User: How can a small binder cover a mostly helical surface where greasy side chains lie among charged ones? The target is DNA-directed RNA polymerase subunit Rpo11 from Methanomicrobiales.

Target: MIVKVLALEKDKVRLIIQGEGHTFMNALVEEILSDPDVDVARYTIEFQFSDPELLVTTKNKKNPLPIIRKACKRITGHCDEILKGIKKTKA

Starting minibinder: NGGSEDDAEVLKEMKAMKSKKRKAVNAHLKEIEEVKKKDPENIAQIVIDELIDLLVNDFGVDADFFKNVKSLDDMMEALEMIKDLLELLAFSLQ

Structure prediction before any mutation:
């Protein structure tokens, strides 16, 4: 994964996330949208082989980068709980 | 005001959304535990199917992500890969 920042403003970020596709981007965007400070969150893959572009805009000039980081941490936390459950099942 | 009271209502809504995913995780893990008691010979496949349902329907993960998952170890690897990608992304945004 390589992350390229295309645009960064007070309430807007545009990122290219090289090496990812619909699977990762769909889960990420859905979690970002759960934050009420988010105005728009979407990804686009312009052509079949293009890297995805993530767009996040916010309400009230909130910084979008901490919002994206917190969304990542929330998904990671849920994955940890599921992993603990699987390990308990294998025991 | 500055979003103090609005932030409190927003935080309450965020907690409700997080609670929904947490409830879904807990419900699926509880179902897995009950299947373990009833049918230990098929538990791995039943657990895999239950976790795919959770991750697709409640977390929005694309089902193609799990197309090669055939064992509990494969599922654990898939979850670790998701975590690694998210941690790398979060690090890249510091």
């Amino acid at each position: 994964m390589i992350v390229k920042v295309l645009a960064l403003e007070k309430d807007k970020v545009r990122l290219i996330i090289q090496g990812e596709g619909h699977t990762f981007m769909n889960a990420l965007v859905e979690e970002i949208l759960s934050d009420p400070d988010v105005d728009v969150a979407r990804y686009t893959i312009e052509f079949q082989f293009s890297d995805p572009e993530l767009l996040v805009t916010t309400k009230n000039k909130k910084n979008p980068l901490p919002i994206i980081r917190k969304a990542c941490k929330r998904i990671t936390g849920h994955c940890d709980e599921i992993l603990k459950g699987i390990k308990k099942t294998k025991a | 005001n500055g979003g103090s009271e609005d932030d409190a209502e927003v935080l309450k809504e965020m907690k409700a959304m997080k609670s929904k995913k947490r409830k879904a995780v807990n419900a699926h893990l509880k179902e897995i535990e009950e299947v373990k008691k009833k049918d230990p010979e098929n538990i791995a496949q039943i657990v895999i199917d239950e976790l795919i349902d959770l991750l697709v329907n409640d977390f929005g993960v694309d089902a193609d992500f799990f197309k090669n998952v055939k064992s509990l170890d494969d599922m654990m690897e898939a979850l670790e890969m998701i975590k690694d990608l998210l941690e790398l992304l979060a690090f890249s945004l510091q």

Reply: It has to bury nonpolar surface while leaving charges with water or a partner. All the structures here are computed models, and the outcomes are predictions drawn from them, not measurements. Residues belong to the binder unless I assign them to the target.

User: What about lysine in place of Glu41 and glutamate in place of Ile46?

Reply: Neither loop residue Glu41 nor Ile46 in helix 2 steadily touches the target. The mutant ranks worse. The new residues make no contact either, but Lys21 loses its salt bridge to target Glu31, suggesting an indirect effect.

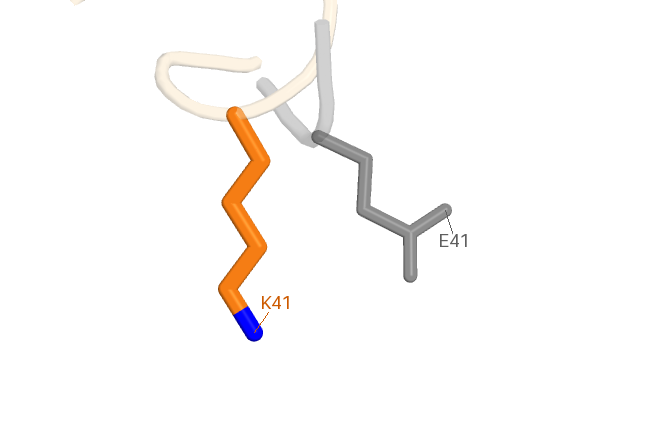
Lysine in place of Glu41, with the old side chain gray and the new orange; target residues, blue in close-ups, are too distant to appear. Each close-up shows one of several predicted models, with close polar atoms joined by dashes; a bond that most other predictions lack is treated as absent in the text.

User: Isoleucine in place of both Val61 and Leu79?

Reply: Loop residue Val61 touches target Thr23, and Leu79 in helix 3 meets target Cys79, Ile82 and Leu83. The calculation strongly favors this mutant, which becomes the working design. Both isoleucines keep those partners, and Lys36 gains a hydrogen bond to the backbone of target Ala91. Better shape matching is plausible, but neither substitution can be credited alone.

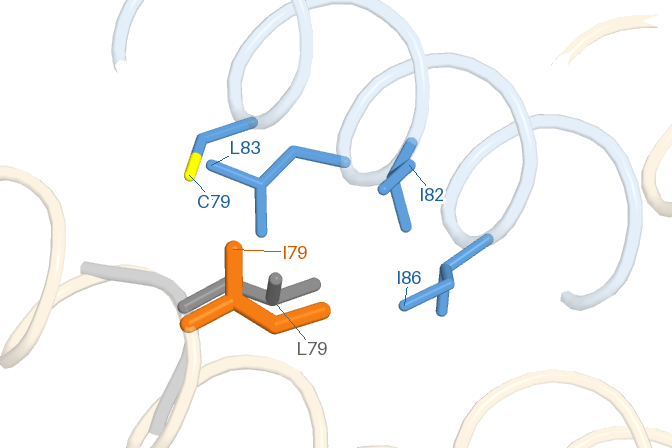
Isoleucine in place of Leu79, beside target Cys79, Ile82, Leu83 and Ile86.

User: Threonine in place of Val25 and serine in place of Leu72?

Reply: Val25 in helix 1 rests against target His78 and Ile82, and Leu72 in helix 3 against target Ile86 and Lys90. This ranks far worse. No reliable binding arrangement emerges, perhaps because small polar residues cover those isoleucines poorly.

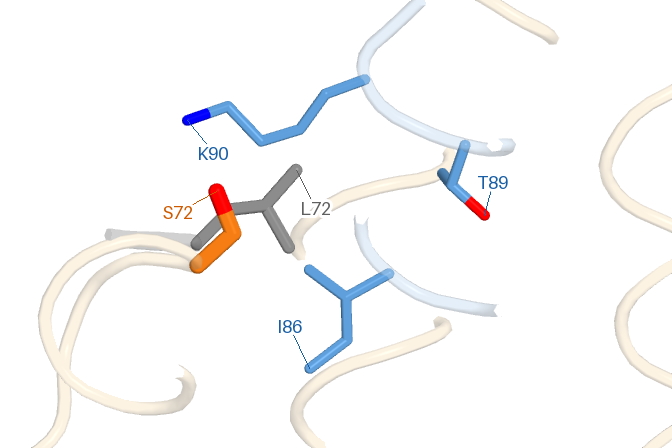
Serine in place of Leu72, near target Ile86, Thr89 and Lys90.

User: Valine in place of Leu51 and glutamate in place of Ile52?

Reply: In helix 2, Leu51 contacts target Ile82 and Ile86, while Ile52 has no steady partner. The pair is predicted to be beneficial and is carried forward. Valine keeps both contacts, and Val47 now reaches target Thr89. The smaller residue may let the helix settle, or glutamate may suit a position outside the interface.

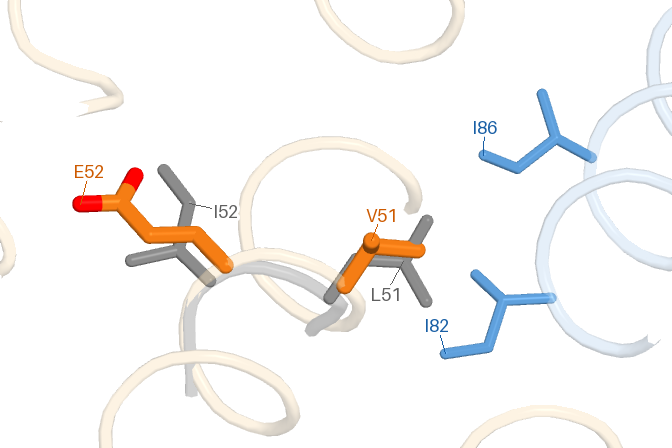
Valine in place of Leu51 and glutamate in place of Ile52, with target Ile82 and Ile86.

User: Leucine in place of Met14, serine in place of Lys21 and leucine in place of Arg22?

Reply: Along helix 1, Met14 touches target Ser34 and Pro36, Lys21 pairs with target Glu31, and Arg22 grazes target His78. This is a far poorer predicted binder. Leu22 reaches target Ile82, but positions 14 and 21 disengage, which probably outweighs the gain.

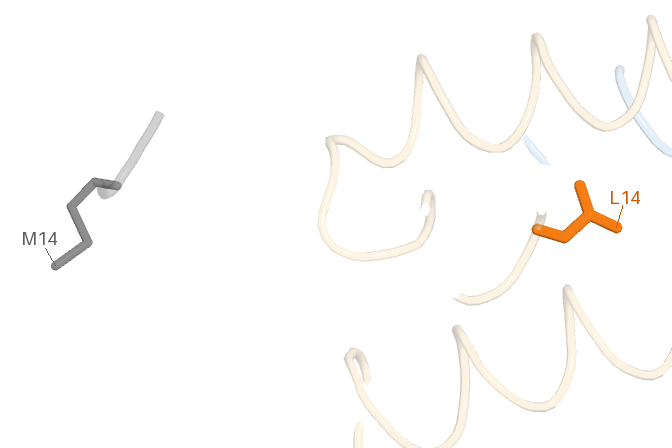
Leucine in place of Met14, with the old binder overlaid on the new pose and no target residue close enough to show.

User: Tyrosine in place of Ile61 and glutamate in place of Gln94?

Reply: Ile61 brushes target Thr23 and Ala27, and terminal Gln94 brushes target Arg69. The calculation disfavors the pair. Tyrosine sits more firmly on both its neighbors and glutamate remains marginal, so the contacts do not explain the decline.

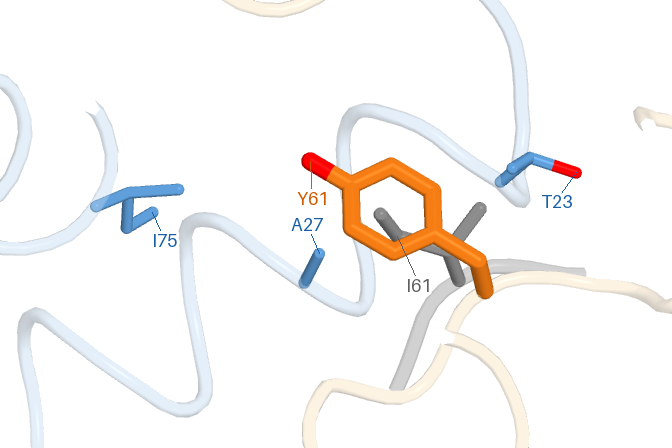
Tyrosine in place of Ile61, near target Thr23, Ala27 and Ile75.

User: Asparagine in place of Asp58 and leucine in place of the binder's Ile82?

Reply: Asp58 in helix 2 skims target Glu30, and Ile82 in helix 3 skims target Cys79. The mutant is predicted to be neutral and is not kept. Leucine fits closer against that cysteine, while the removed charge may be too peripheral to matter.

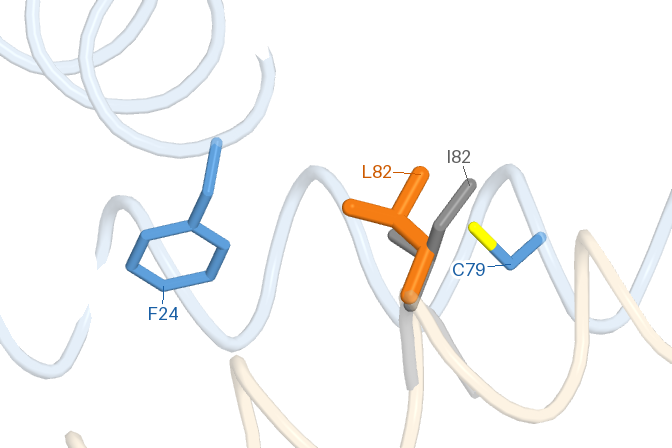
Leucine in place of binder Ile82, beside target Phe24 and Cys79.

User: Isoleucine in place of Leu54, asparagine in place of Ile61 and threonine in place of Phe65?

Reply: Leu54 in helix 2 contacts target Ile82. In the following loop, Phe65 covers target Thr23, which Ile61 grazes. These are predicted to diminish binding sharply. The complex cannot be modelled confidently; a less hydrophobic loop or a beta-branched residue in the helix could be responsible.

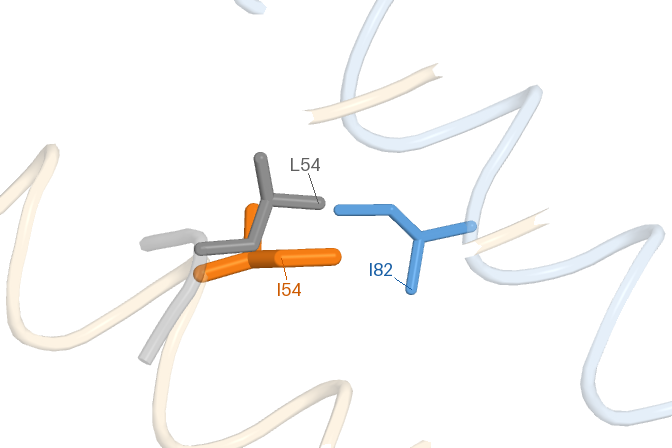
Isoleucine in place of Leu54, beside target Ile82.

User: Arginine in place of Lys21 and histidine in place of Lys36?

Reply: Lys21 pairs with target Glu31. Further along helix 1, Lys36 hydrogen-bonds to the backbone of target Lys88 and leans on target Thr89. The mutant ranks far worse. Both replacements make only glancing contact, and Met14 and Met17 lose their packing. Side-chain geometry may matter here, since arginine preserves the charge but not the salt bridge.

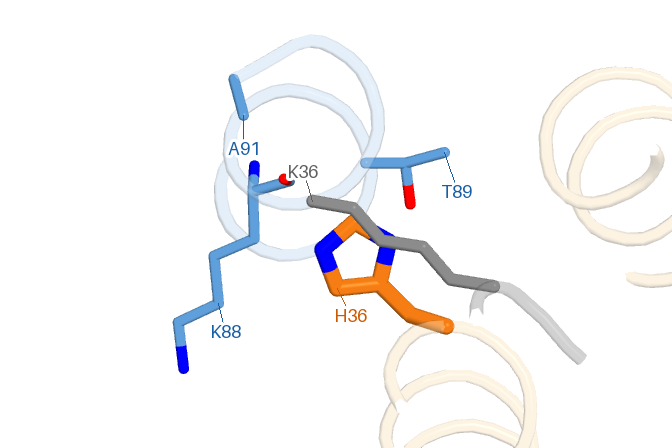
Histidine in place of Lys36, near target Lys88, Thr89 and Ala91.

User: Valine in place of Lys36, alanine in place of Ile43 and aspartate in place of Glu80?

Reply: Lys36 holds target Lys88 and Thr89, Ile43 in helix 2 grazes that threonine, and Glu80 in helix 3 lies against target Leu83. The combination is predicted to be deleterious. Valine keeps the threonine contact but loses the hydrogen bond, and the other contacts fade, probably for lack of reach.

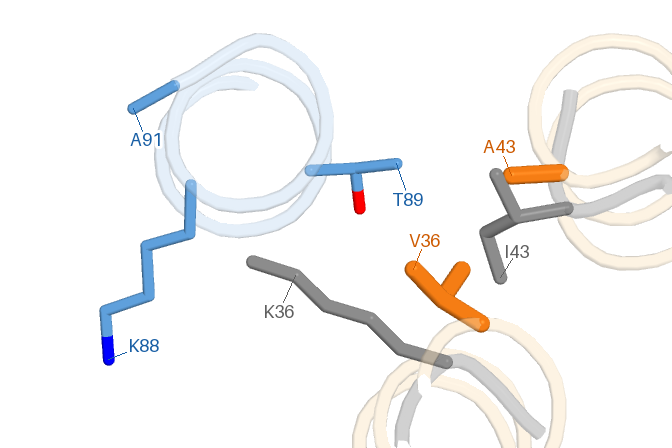
Valine in place of Lys36 and alanine in place of Ile43, with target Lys88, Thr89 and Ala91.

User: Valine in place of His28, asparagine in place of Gly60 and leucine in place of the binder's Ile82?

Reply: His28 in helix 1 has no steady partner, the loop backbone at Gly60 hydrogen-bonds to target Asn26, and Ile82 skims target Cys79. This mutant ranks better and becomes the working design. Asn60 bonds to the backbone of target Asn26 and lies against target Glu30, which also gains a salt bridge from Lys21. Leu82 closes on the cysteine, as in the earlier neutral mutant, so Asn60 is a likelier contributor, though it is not isolated.

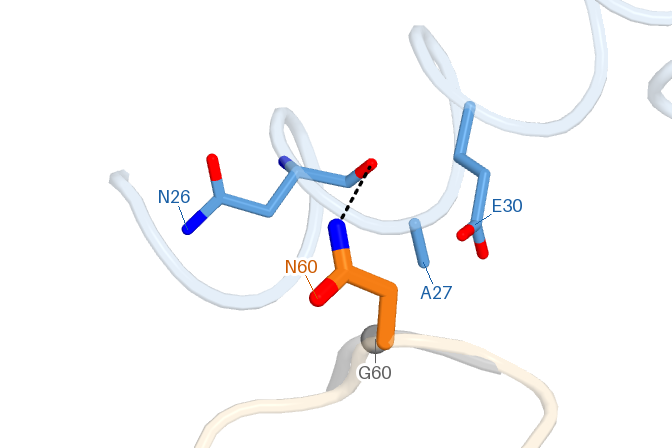
Asparagine in place of Gly60, beside target Asn26, Ala27 and Glu30.

User: Isoleucine in place of both Leu29 and Asp62, and glutamine in place of Leu93?

Reply: Leu29 touches target Glu81, and Asp62 target Thr23. Leu93, ending helix 3, nestles among target Leu15, Ile68 and Arg69. The calculation strongly disfavors this. The isoleucines keep their partners, but glutamine loses packing on target Leu15 and Arg69, and Asn60 loses its hydrogen bond. An amide likely suits that greasy patch poorly.

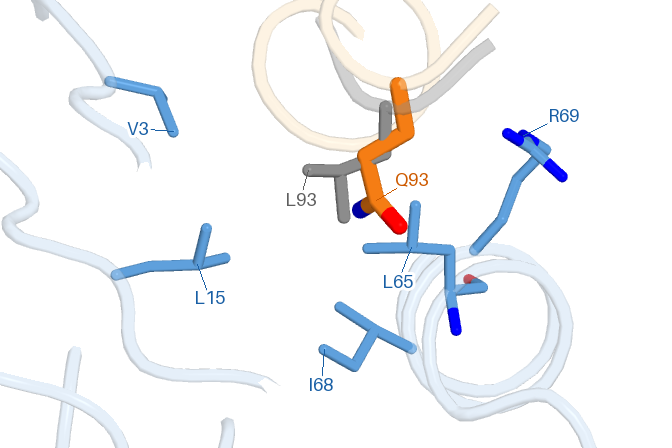
Glutamine in place of Leu93, among target Leu15, Leu65, Ile68 and Arg69.

User: Histidine in place of Val47, threonine in place of Glu87 and tryptophan in place of Ala90?

Reply: All three make light contact: Val47 with target Ile86 and Thr89, Glu87 with target Thr76, and Ala90 with target Arg69 and Cys72. The mutant is a much poorer predicted binder. Histidine hydrogen-bonds to target Thr89 and tryptophan presses on alanine's neighbors, but Thr87 disengages, Met17 leaves target Ser34 and Asn60 loses its hydrogen bond. The added bulk may shift the binder.

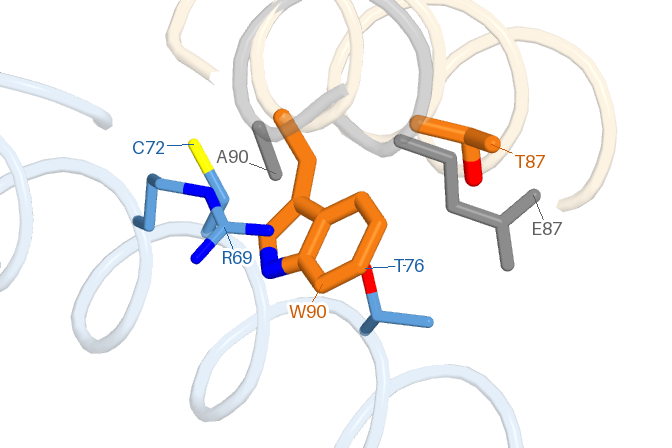
Tryptophan in place of Ala90 and threonine in place of Glu87, with target Arg69, Cys72 and Thr76.

User: Leucine in place of Met14, tyrosine in place of Lys21 and leucine in place of Ile79?

Reply: Met14 touches target Ser34 and Pro36, Lys21 bridges target Glu30 and Glu31, and Ile79 meets target Cys79 and Leu83. This is predicted to be strongly deleterious. Leu79 adds target Ile82, but Leu14 detaches and tyrosine cannot form salt bridges, again suggesting that helix 1 loses its grip.

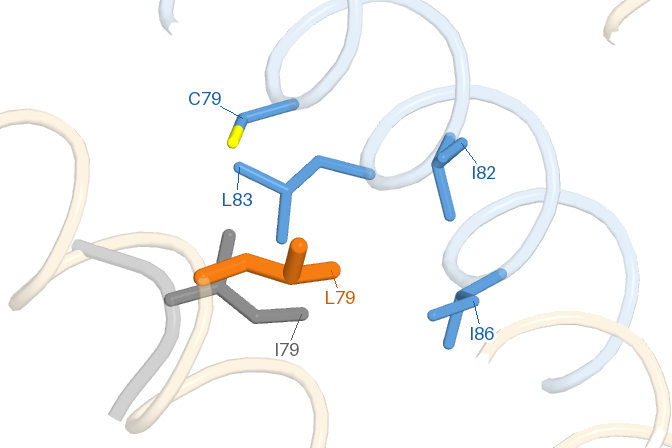
Leucine in place of Ile79, beside target Cys79, Ile82, Leu83 and Ile86.

User: Histidine in place of the binder's Asn26, threonine in place of Asp62 and valine in place of Leu86?

Reply: Asn26 grazes target Glu81, Asp62 touches target Thr23, and Leu86 in helix 3 contacts target Phe24, Cys72 and Ile75. The mutant ranks about the same and is set aside. Histidine and threonine hydrogen-bond to their partners, and valine keeps all three contacts, so a smaller hydrophobe seems tolerable.

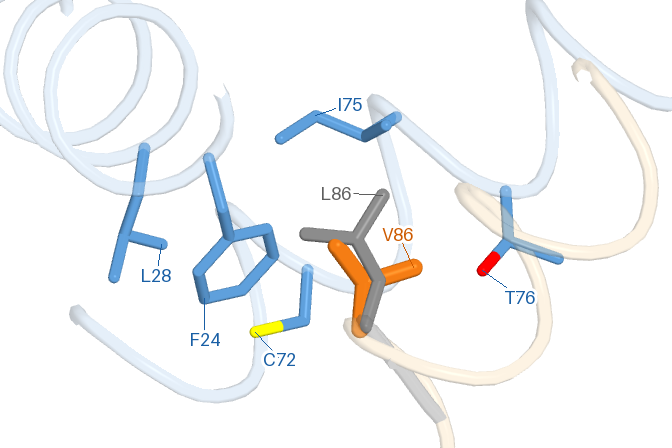
Valine in place of Leu86, near target Phe24, Cys72 and Ile75.

User: Valine in place of Leu88 and leucine in place of Ser92?

Reply: Late in helix 3, Leu88 brushes target Met1 and Ser92 touches target Val3. The prediction is neutral, so the working design stands. Both new residues lie against those partners, but Leu89 loses target Val3, possibly cancelling any gain.

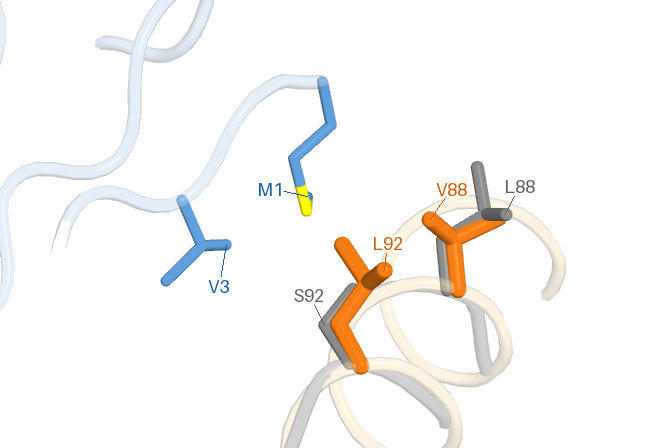
Leucine in place of Ser92 and valine in place of Leu88, with target Met1 and Val3.

User: Asparagine in place of Met14 and tyrosine in place of Asn60?

Reply: Met14 contacts target Ser34 and Pro36, and Asn60 engages target Asn26 and Glu30. The calculation shows no clear preference, and neither substitution is kept. Asn14 retains the proline and Tyr60 the glutamate, suggesting that neither methionine nor the Asn60 hydrogen bond is essential.

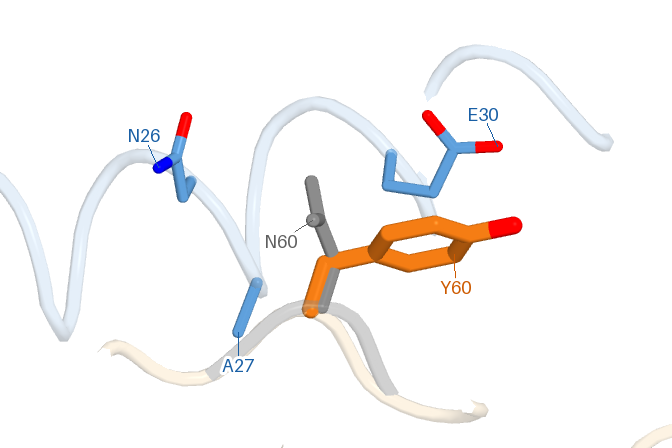
Tyrosine in place of Asn60, near target Asn26, Ala27 and Glu30.

User: Leucine in place of Ile61, serine in place of Leu89 and lysine in place of Ser92?

Reply: Ile61 grazes target Thr23 and Ala27, Ser92 touches target Val3, and Leu89 sits among target Met1, Val3, Ile17, Phe24, Leu28 and Cys72. This is predicted to diminish binding greatly. Leu61 and Lys92 contact the same neighbors as before, but serine hardly reaches the pocket. Leaving that hydrophobic space unfilled is the likeliest cause.

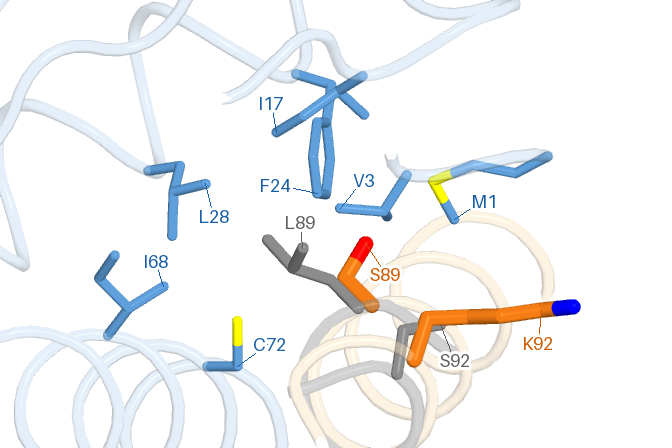
Serine in place of Leu89 and lysine in place of Ser92, with target Met1, Val3, Ile17, Phe24, Leu28 and Cys72.

User: Which design ranks best overall?

Reply: The one carrying Val28, Val51, Glu52, Asn60, Ile61, Ile79 and Leu82. It is a far better predicted binder than the start, with a confidently modelled interface.

Its sequence: NGGSEDDAEVLKEMKAMKSKKRKAVNAVLKEIEEVKKKDPENIAQIVIDEVEDLLVNDFNIDADFFKNVKSLDDMMEAIEMLKDLLELLAFSLQ

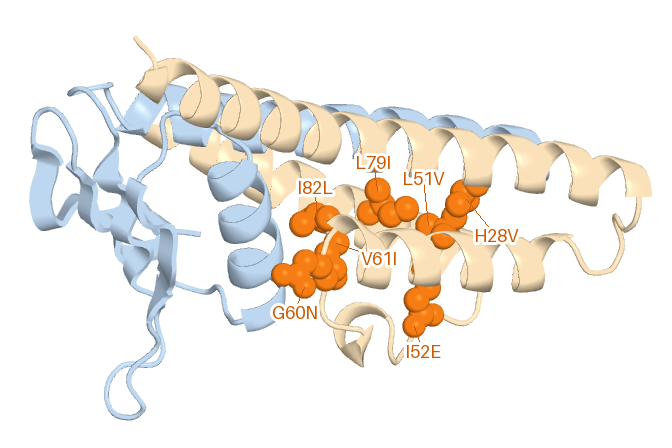
The final complex, with the target pale blue, the binder pale orange and side chains that differ from the start as orange spheres.

User: What does this target want from a binder?

Reply: The substitutions come in groups, so individual roles are inferred. The predictions favor leucines at 89 and 93 for the hydrophobic patch around target Phe24 and Ile68. They also favor aliphatic residues at 25, 51, 54, 72 and 79, along the target helix bearing Ile82 and Ile86, and a loop retaining Ile61 and Phe65 near target Thr23.

Around this core, they favor Lys21 facing target Glu30 and Glu31, and Lys36 reaching the backbone of target Lys88. Positions 60 and 86 appear more forgiving. The calculation disfavors mutants that put polar residues at the hydrophobic anchors, replace either lysine, or add bulk at 47 and 90 together, even when new contacts appear.